A minibinder against a DksA/TraR zinc finger protein

An alanine sits among larger side chains on a helix of the target, offering a binder little more than a methyl group. The target is a DksA/TraR C4-type zinc finger domain-containing protein from Spirochaetota, and the binder is a helical miniprotein of 76 residues.

Target sequence: MDKKLLHQKEENIKNLIEQLRQTNEFLQKETGVIAPSVSLGRVTRMEAIGEKAINEHALSLNIQRINRLENALKRIEQGTYGLCIRCAKEIPEGRLEQVPEALLCVCCAEKKR

Starting binder: SSKAKKFIKILKKMGKTISKDYDKISPKKVRKIHKKLKKILKKVAKRSGNDDEDKKRLKKFILIAQIFLDHLLAQD

Co-folded model of the target and the binder:
């Protein structure tokens, strides 16, 4: 992979991590008590508990993604970014554009199913 | 309100689908759910006043829906 392209991907990954951290800070502030609202109708305590659970699930997914993105930064530094961890073949560029933290090529991803 | 109850139901379905059977749900279905949630939130925001708490709640649910969509798209 071209060194200029790797630097661009590294910068994009760093920006994405920062964006996800800011989202987590916002969601953490909003896991508390949910005030009733006229526009949304009256929210019961049981409905508020369910919304908190969904919020906490999203936070967990976001934290897991940040960890994968940090690993992608380490792979850029190590010279292994964009290579499948199972077969060492190149991960398609279209895949890396959508999922910069991807670790498997299409073939190995299908076998893991 | 009826709209608020429908919105909460959709969020609970999304959470249940992702936590239990996400291997069986396609990104196409997730995009449809995400679009439906955005449409409902837009209608609620249009009818609600300028209450900052309502705007924060809508922002929260839009971000949650996006996180679920990104998670499903990231699966190999």
């Amino acid at each position: 992979m071209d060194k200029k392209l790797l630097h661009q991907k590294e910068e994009n990954i760093k920006n994405l991590i920062e964006q996800l951290r800011q989202t987590n800070e916002f969601l953490q502030k909003e896991t508390g008590v949910i005030a009733p609202s006229v526009s949304l109708g009256r929210v019961t305590r049981m409905e508020a508990i369910g919304e908190k659970a969904i919020n906490e699930h999203a936070l967990s997914l976001n934290i897991q993604r940040i960890n994968r993105l940090e690993n992608a930064l380490k792979r850029i530094e190590q010279g292994t970014y964009g290579l499948c961890i199972r077969c060492a073949k190149e991960i398609p560029e279209g895949r890396l554009e959508q999922v910069p933290e991807a670790l498997l090529c299409v073939c190995c991803a299908e076998k893991k199913r | 309100s009826s709209k608020a109850k429908k919105f909460i139901k959709i969020l609970k379905k999304m959470g249940k689908t992702i936590s239990k059977d996400y291997d069986k749900i396609s990104p196409k279905k997730v995009r449809k759910i995400h679009k439906k949630l955005k449409k409902i939130l837009k209608k609620v925001a249009k009818r609600s006043g300028n209450d900052d708490e309502d705007k924060k709640r809508l922002k929260k649910f839009i971000l949650i829906a996006q996180i679920f969509l990104d998670h499903l798209l990231a699966q190999d």

All structures and outcomes here are computed, not measured: each effect comes from comparing predicted interfaces.

That alanine is target A58, flanked by I54, H57 and L61. The binder covers this patch with I64, I67 and F68 from its third helix, while its L63 lies against target T23 and F26. At the edges, binder R57 and D70 form salt bridges with target E51 and R65, respectively. Each variant is made from the working design, meaning the best so far, which is initially the starting binder.

Predicted binding by the S1->A + A74->T variant resembles that of the working design. Binder residue 1 only grazes the target in either form. On the third helix, threonine keeps the alanine's contact with target V99 but loses its backbone hydrogen bond to R95, at no evident net cost. Neither change is kept.

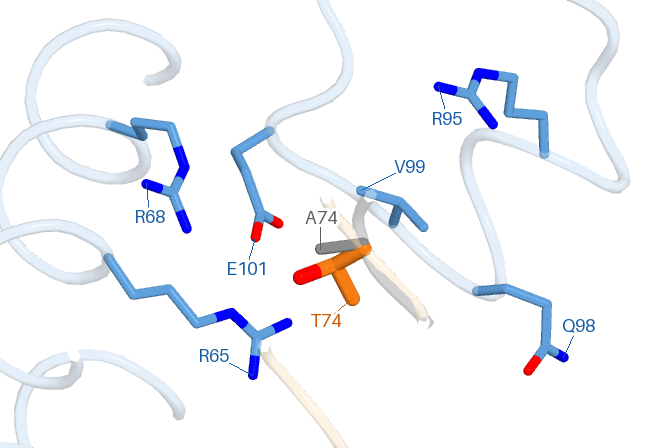
A74->T near target R95, Q98 and V99, with the old side chain gray, the new one orange and target residues blue. These views use one predicted model apiece and draw its polar contacts as dashes; the text goes by what most predictions agree on, which may be fewer bonds.

With the working design as the baseline, L73->Q leaves predicted affinity about level and is dropped. The leucine, late in the third helix, makes a backbone hydrogen bond to target R95, whereas glutamine merely brushes R95 and Q98. Elsewhere, binder I8 gains contact with target E51.

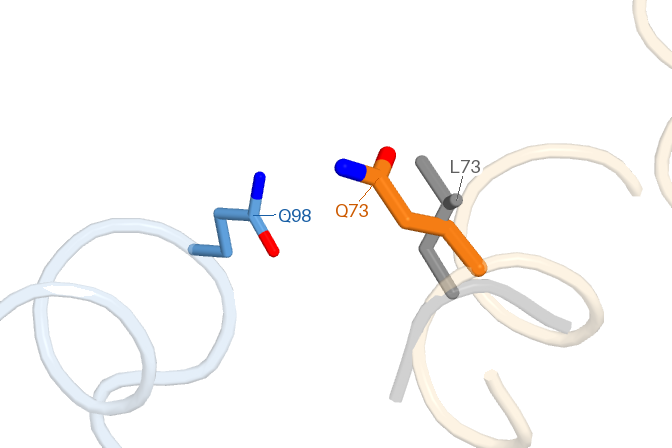
L73->Q beside target Q98.

The D54->N variant is modelled to bind about as tightly as the working design, and is set aside. The aspartate on the third helix hydrogen bonds to target S37 and S39, while its neutral counterpart finds no lasting partner. Those bonds apparently contribute little.

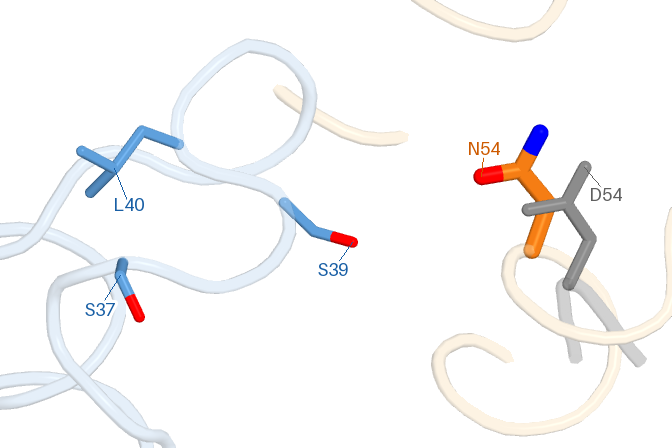
D54->N with target S37, S39 and L40.

Predicted binding by the D76->N variant surpasses that of the working design. The binder's terminal aspartate skims target R95, A109 and R113, and asparagine skims only R95, so the local contacts do not explain the gain. It may come from the first helix, where binder I8, L11 and I18 now meet target E51, I54 and L61, respectively. This becomes the working design.

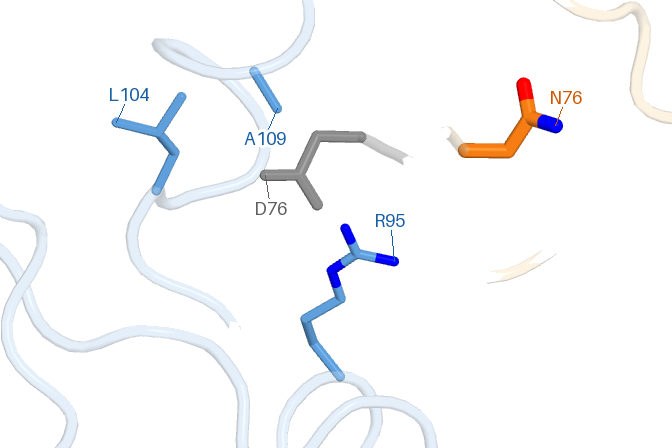
D76->N with target R95, L104 and A109.

Against that baseline, G15->I + D23->G + K56->R raises predicted affinity. On the first helix, a glycine that hardly reaches target H57 becomes an isoleucine resting on I54. The new loop glycine at 23 brushes target R113, where aspartate had no stable contact. On the third helix, arginine keeps the lysine's contacts with target F26 and E30 and adds a salt bridge to E30.

The binder also shifts: its K12 leaves target I54 and forms a salt bridge with E51, its E53 meets target R42, and its I8 and L11 lose their recent contacts. Covering a hydrophobic side chain and pairing an acid are both plausible benefits, but neither is isolated. All three changes are carried forward.

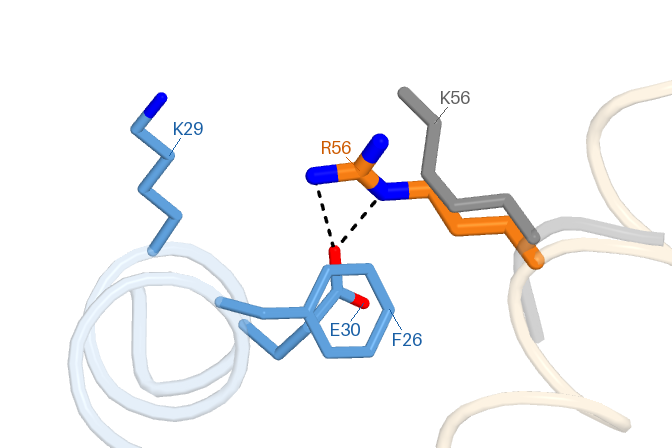
K56->R with target F26, K29 and E30.

The I67->Q + F68->E variant is predicted to bind far less tightly than the working design, and is discarded. Binder I67 sits against target A58, L61 and N62, and F68 against H57, A58 and L61; both replacements make only glancing contact. Binder D54 also loses a salt bridge to target R42, and binder L73 its hydrogen bond to R95. Polar side chains are costly to take out of water and probably suit this largely nonpolar patch poorly, though the loss cannot be divided between them.

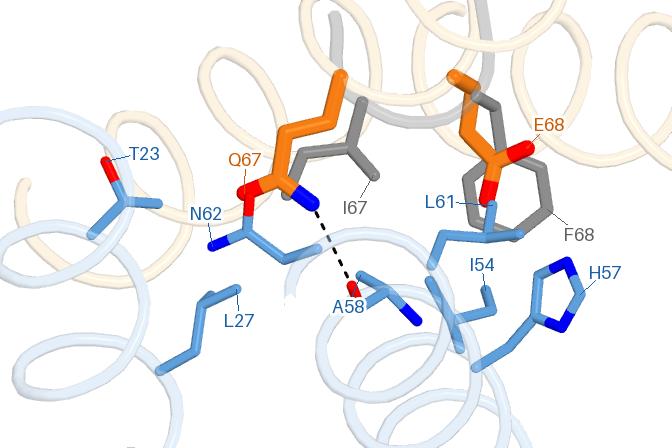
I67->Q + F68->E with target H57, A58, L61 and N62.

Computed binding by R57->N + F68->M is close to that of the working design, which stays. On the third helix, asparagine gives up the arginine's hydrogen bond to target S37 and salt bridge to E51. Methionine retains only a light touch on target L61 from the phenylalanine's broad contact. Neither the arginine nor the ring seems essential, which suggests that the preceding loss came from removing I67, introducing a charge at 68, or both.

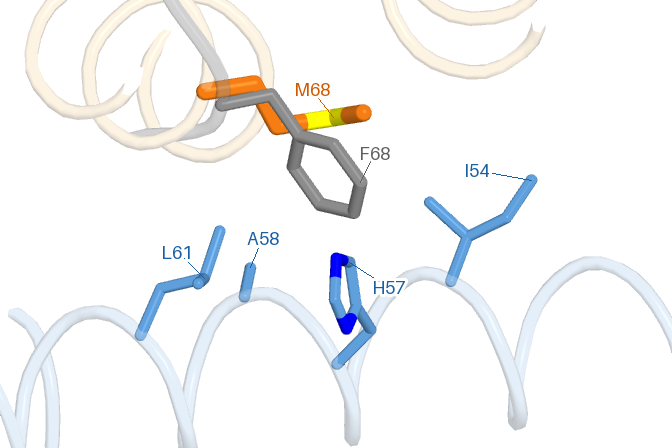
F68->M with target I54, H57, A58 and L61.

Relative to the working design, D54->F + L63->M + F68->L lowers predicted affinity and is rejected. Phenylalanine at 54 forfeits the salt bridge to target R42, methionine at 63 keeps the leucine's contacts with T23 and F26, and leucine at 68 only skims H57 and L61. Binder E53 also loses target R42, and binder L73 its bond to R95. Several small losses may be adding up, but no single change can be blamed.

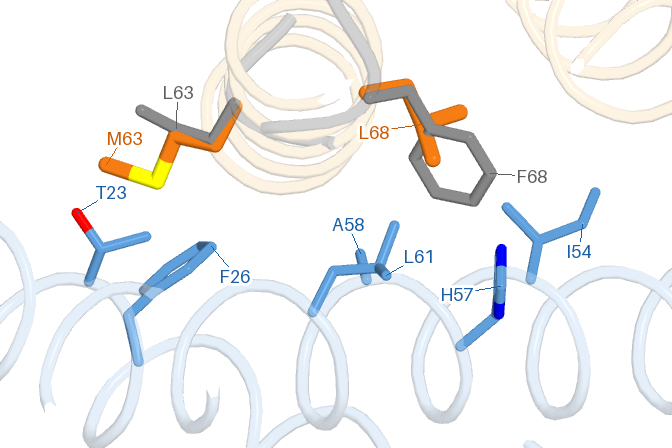
F68->L + L63->M with target T23, F26, H57 and L61.

The R57->N + Q75->G variant is expected to bind about as tightly as the working design. Position 57 again lets go of target S37 and E51, and binder D51, E53 and D54 all part from target R42. At the end of the third helix, glycine makes a backbone hydrogen bond to target R113 that glutamine lacked. Either this compensates or the lost polar contacts are worth little. Neither change is retained.

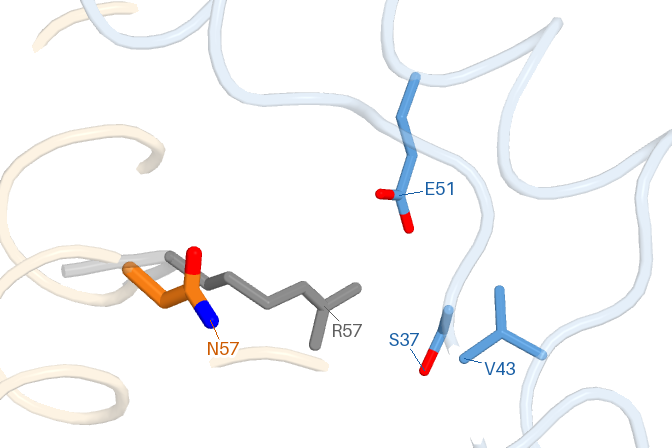
R57->N with target S37, V43 and E51.

Predicted binding by K12->Y + R57->N + H71->V falls far behind that of the working design, and the variant is dropped. On the first helix, tyrosine lies against target E51 and I54 but cannot replace the lysine's salt bridge to E51. Asparagine at 57 loses its hold as before, and valine at 71, on the third helix, touches target L61 as histidine did. The binder shifts and loses contacts with target R42.

Since R57->N was tolerated in other combinations, suspicion falls on its companions or on their joint effect. Removing both binder K12 and R57 may leave target E51 covered without a countercharge, and valine is also a relatively poor helix former.

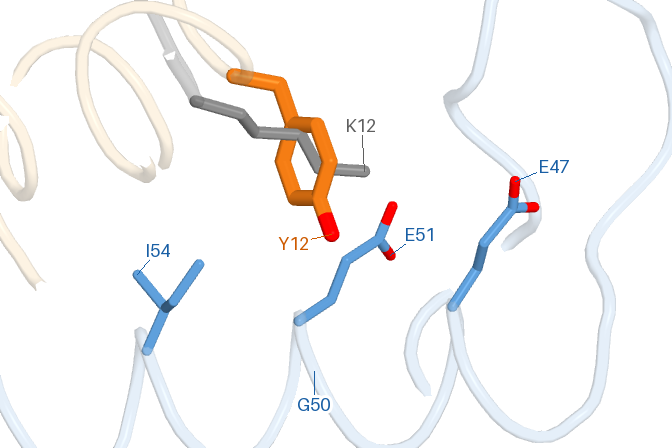
K12->Y with target E47, G50, E51 and I54.

Taking the working design as the baseline, D54->I + L63->I + F68->P holds predicted affinity about steady and is not adopted. Position 54 loses its salt bridge to target R42, and proline at 68 scarcely reaches L61. Isoleucine at 63 adds target L27 to T23 and F26, while binder S19 and Y22 gain target I54 and L61. This new packing may offset the lost ring and the usual cost of proline in a helix. The salt bridge from binder K12 to target E51 also disappears, so it is not indispensable by itself.

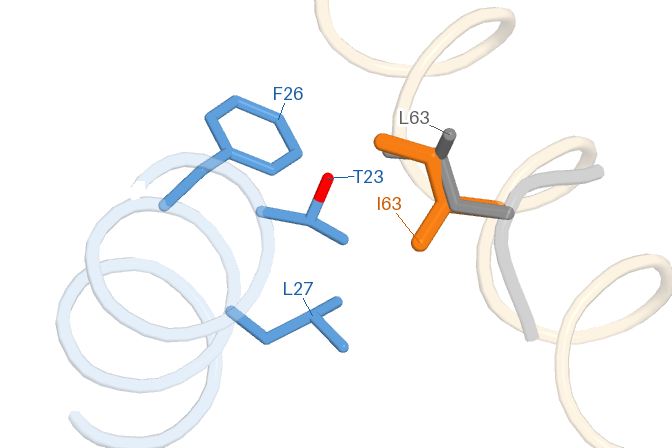
L63->I with target T23, F26 and L27.

The D51->E + Q75->V variant is modelled to bind about as well as the working design, which is unchanged. Lengthening the acid in the binder's loop breaks its salt bridge to target R42, and position 75 has no settled contact as glutamine or valine. Pairing with R42 again looks optional.

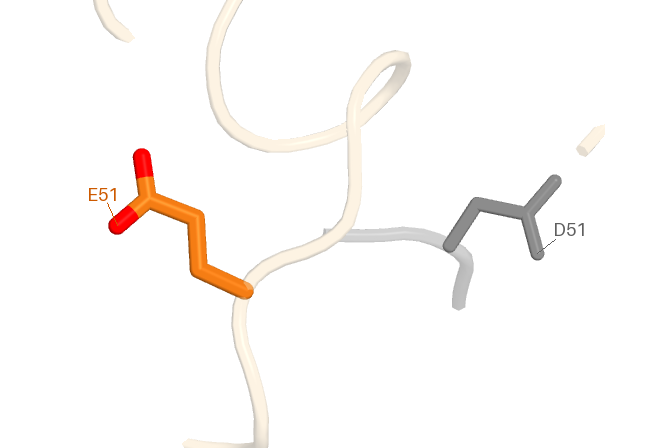
D51->E, with the old binder laid onto the new pose and no target residue close enough to draw.

Predicted binding by K16->R + Q66->L exceeds that of the working design. Arginine on the first helix just reaches target I54, where lysine had no stable contact. Position 66, on the third helix, has no persistent target partner before or after, and binder D51 and D54 lose their salt bridges to target R42. The contacts do not account for the gain, although leucine might steady the binder's own helix. Both changes enter the working design.

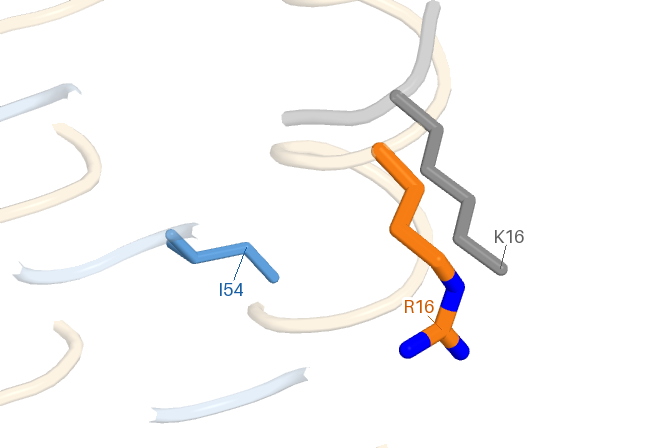
K16->R beside target I54.

From this baseline, K60->A keeps predicted affinity about where it was and is not kept. The lysine on the third helix lies along target F26 and E30, whereas alanine only grazes them and L27. Binder R56 also slips off F26. A long side chain at 60 appears unnecessary.

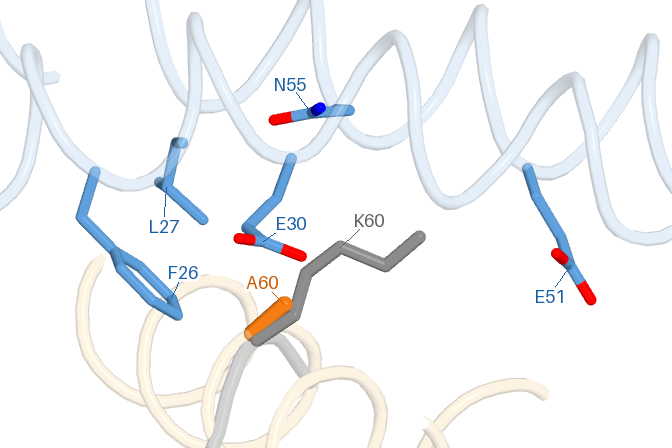
K60->A with target F26, L27 and E30.

The F61->K + I67->T variant is predicted to bind less tightly than the working design, and is rejected. On the third helix, lysine replaces the ring's contact with target E51 by a salt bridge, but binder R57 loses its own bridge to that acid. Threonine keeps the isoleucine's contacts with target A58, L61 and N62 and adds a hydrogen bond to N62. The new polar bonds probably fail to repay the lost hydrophobic surface, at either position or both.

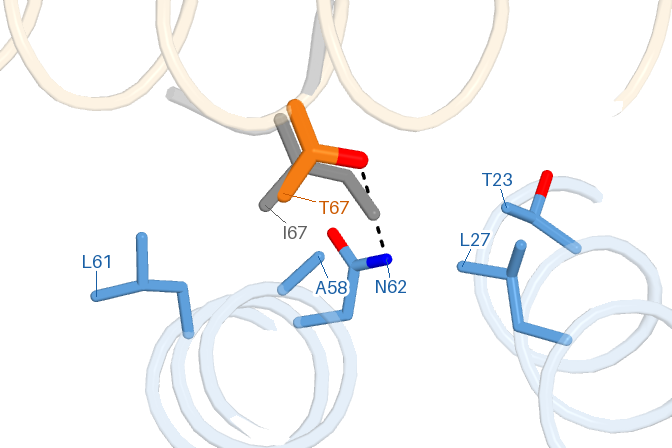
I67->T with target A58, L61 and N62.

Computed binding by S19->L + L73->I resembles that of the working design, so neither change is taken up. Leucine on the first helix brushes target H57 just as serine did. Isoleucine at 73 preserves the hydrogen bond to target R95, as is reasonable for a backbone interaction. Binder F68 gains target I54 without evident benefit.

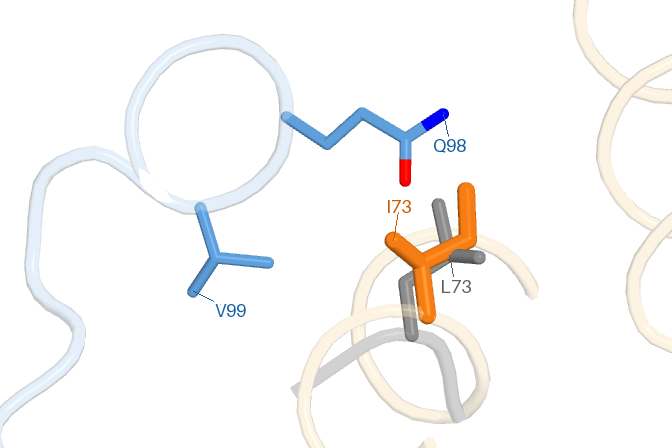
L73->I with target Q98 and V99.

Compared with the working design, H71->Q leaves predicted affinity at about baseline and is set aside. Glutamine rests on target L61 as histidine does, while binder R56 loses its packing against target E30. The contact with L61 evidently does not need a ring at 71.

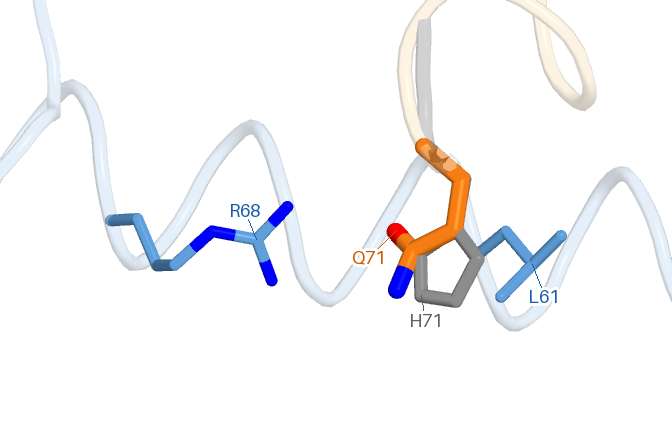
H71->Q with target L61 and R68.

The K28->R + K60->A variant is expected to bind about as tightly as the working design, and is not carried forward. Position 28, on the second helix, has no lasting target contact in either form. Alanine at 60 keeps target E30 but gives up F26, again suggesting that the lysine is dispensable.

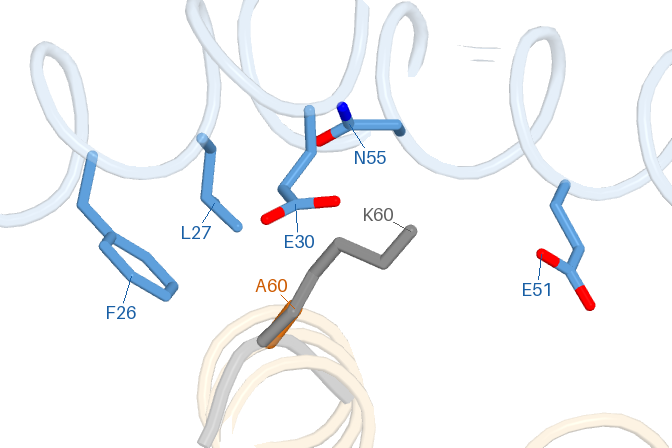
K60->A with target F26, L27, E30, E51 and N55.

The best design overall carries G15->I + K16->R + D23->G + K56->R + Q66->L + D76->N. It is predicted to bind far better than the starting binder, and its interface is modelled with confidence.

Final binder: SSKAKKFIKILKKMIRTISKDYGKISPKKVRKIHKKLKKILKKVAKRSGNDDEDKRRLKKFILIALIFLDHLLAQN

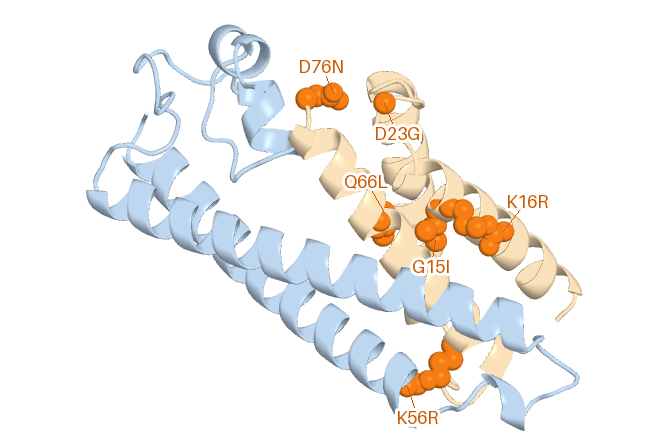
The final complex, with the target pale blue, the binder pale orange and the side chains that differ from the start as orange spheres.

The predictions favor a hydrophobic face on the binder's third helix: L63 against target T23 and F26, I64 against L27, I54, N55 and A58, and I67 against A58, L61 and N62. Binder I64 was never varied, and the case for I67 and the nearby F61 rests on combined changes. Binder F68 extends this face, though other nonpolar residues can replace it in some combinations. The favored design also covers target I54 with isoleucine at 15 and pairs target E30 with arginine at 56, changes that arrived together with G23. Its N76, and its R16 with L66, are favored for reasons the direct contacts leave unclear.

Around that core, the models favor keeping a positive partner for target E51, from binder K12 or R57. They also retain the untested salt bridge from binder D70 to target R65, and backbone hydrogen bonds from the binder's C-terminal end to R95. Binder positions 51, 54, 60, 73 and 75 tolerate some substitution, and 71 accepts glutamine. What the predictions discourage, always on the evidence of combined changes, is making binder positions 61, 67 and 68 polar, or removing both basic residues facing target E51 at once.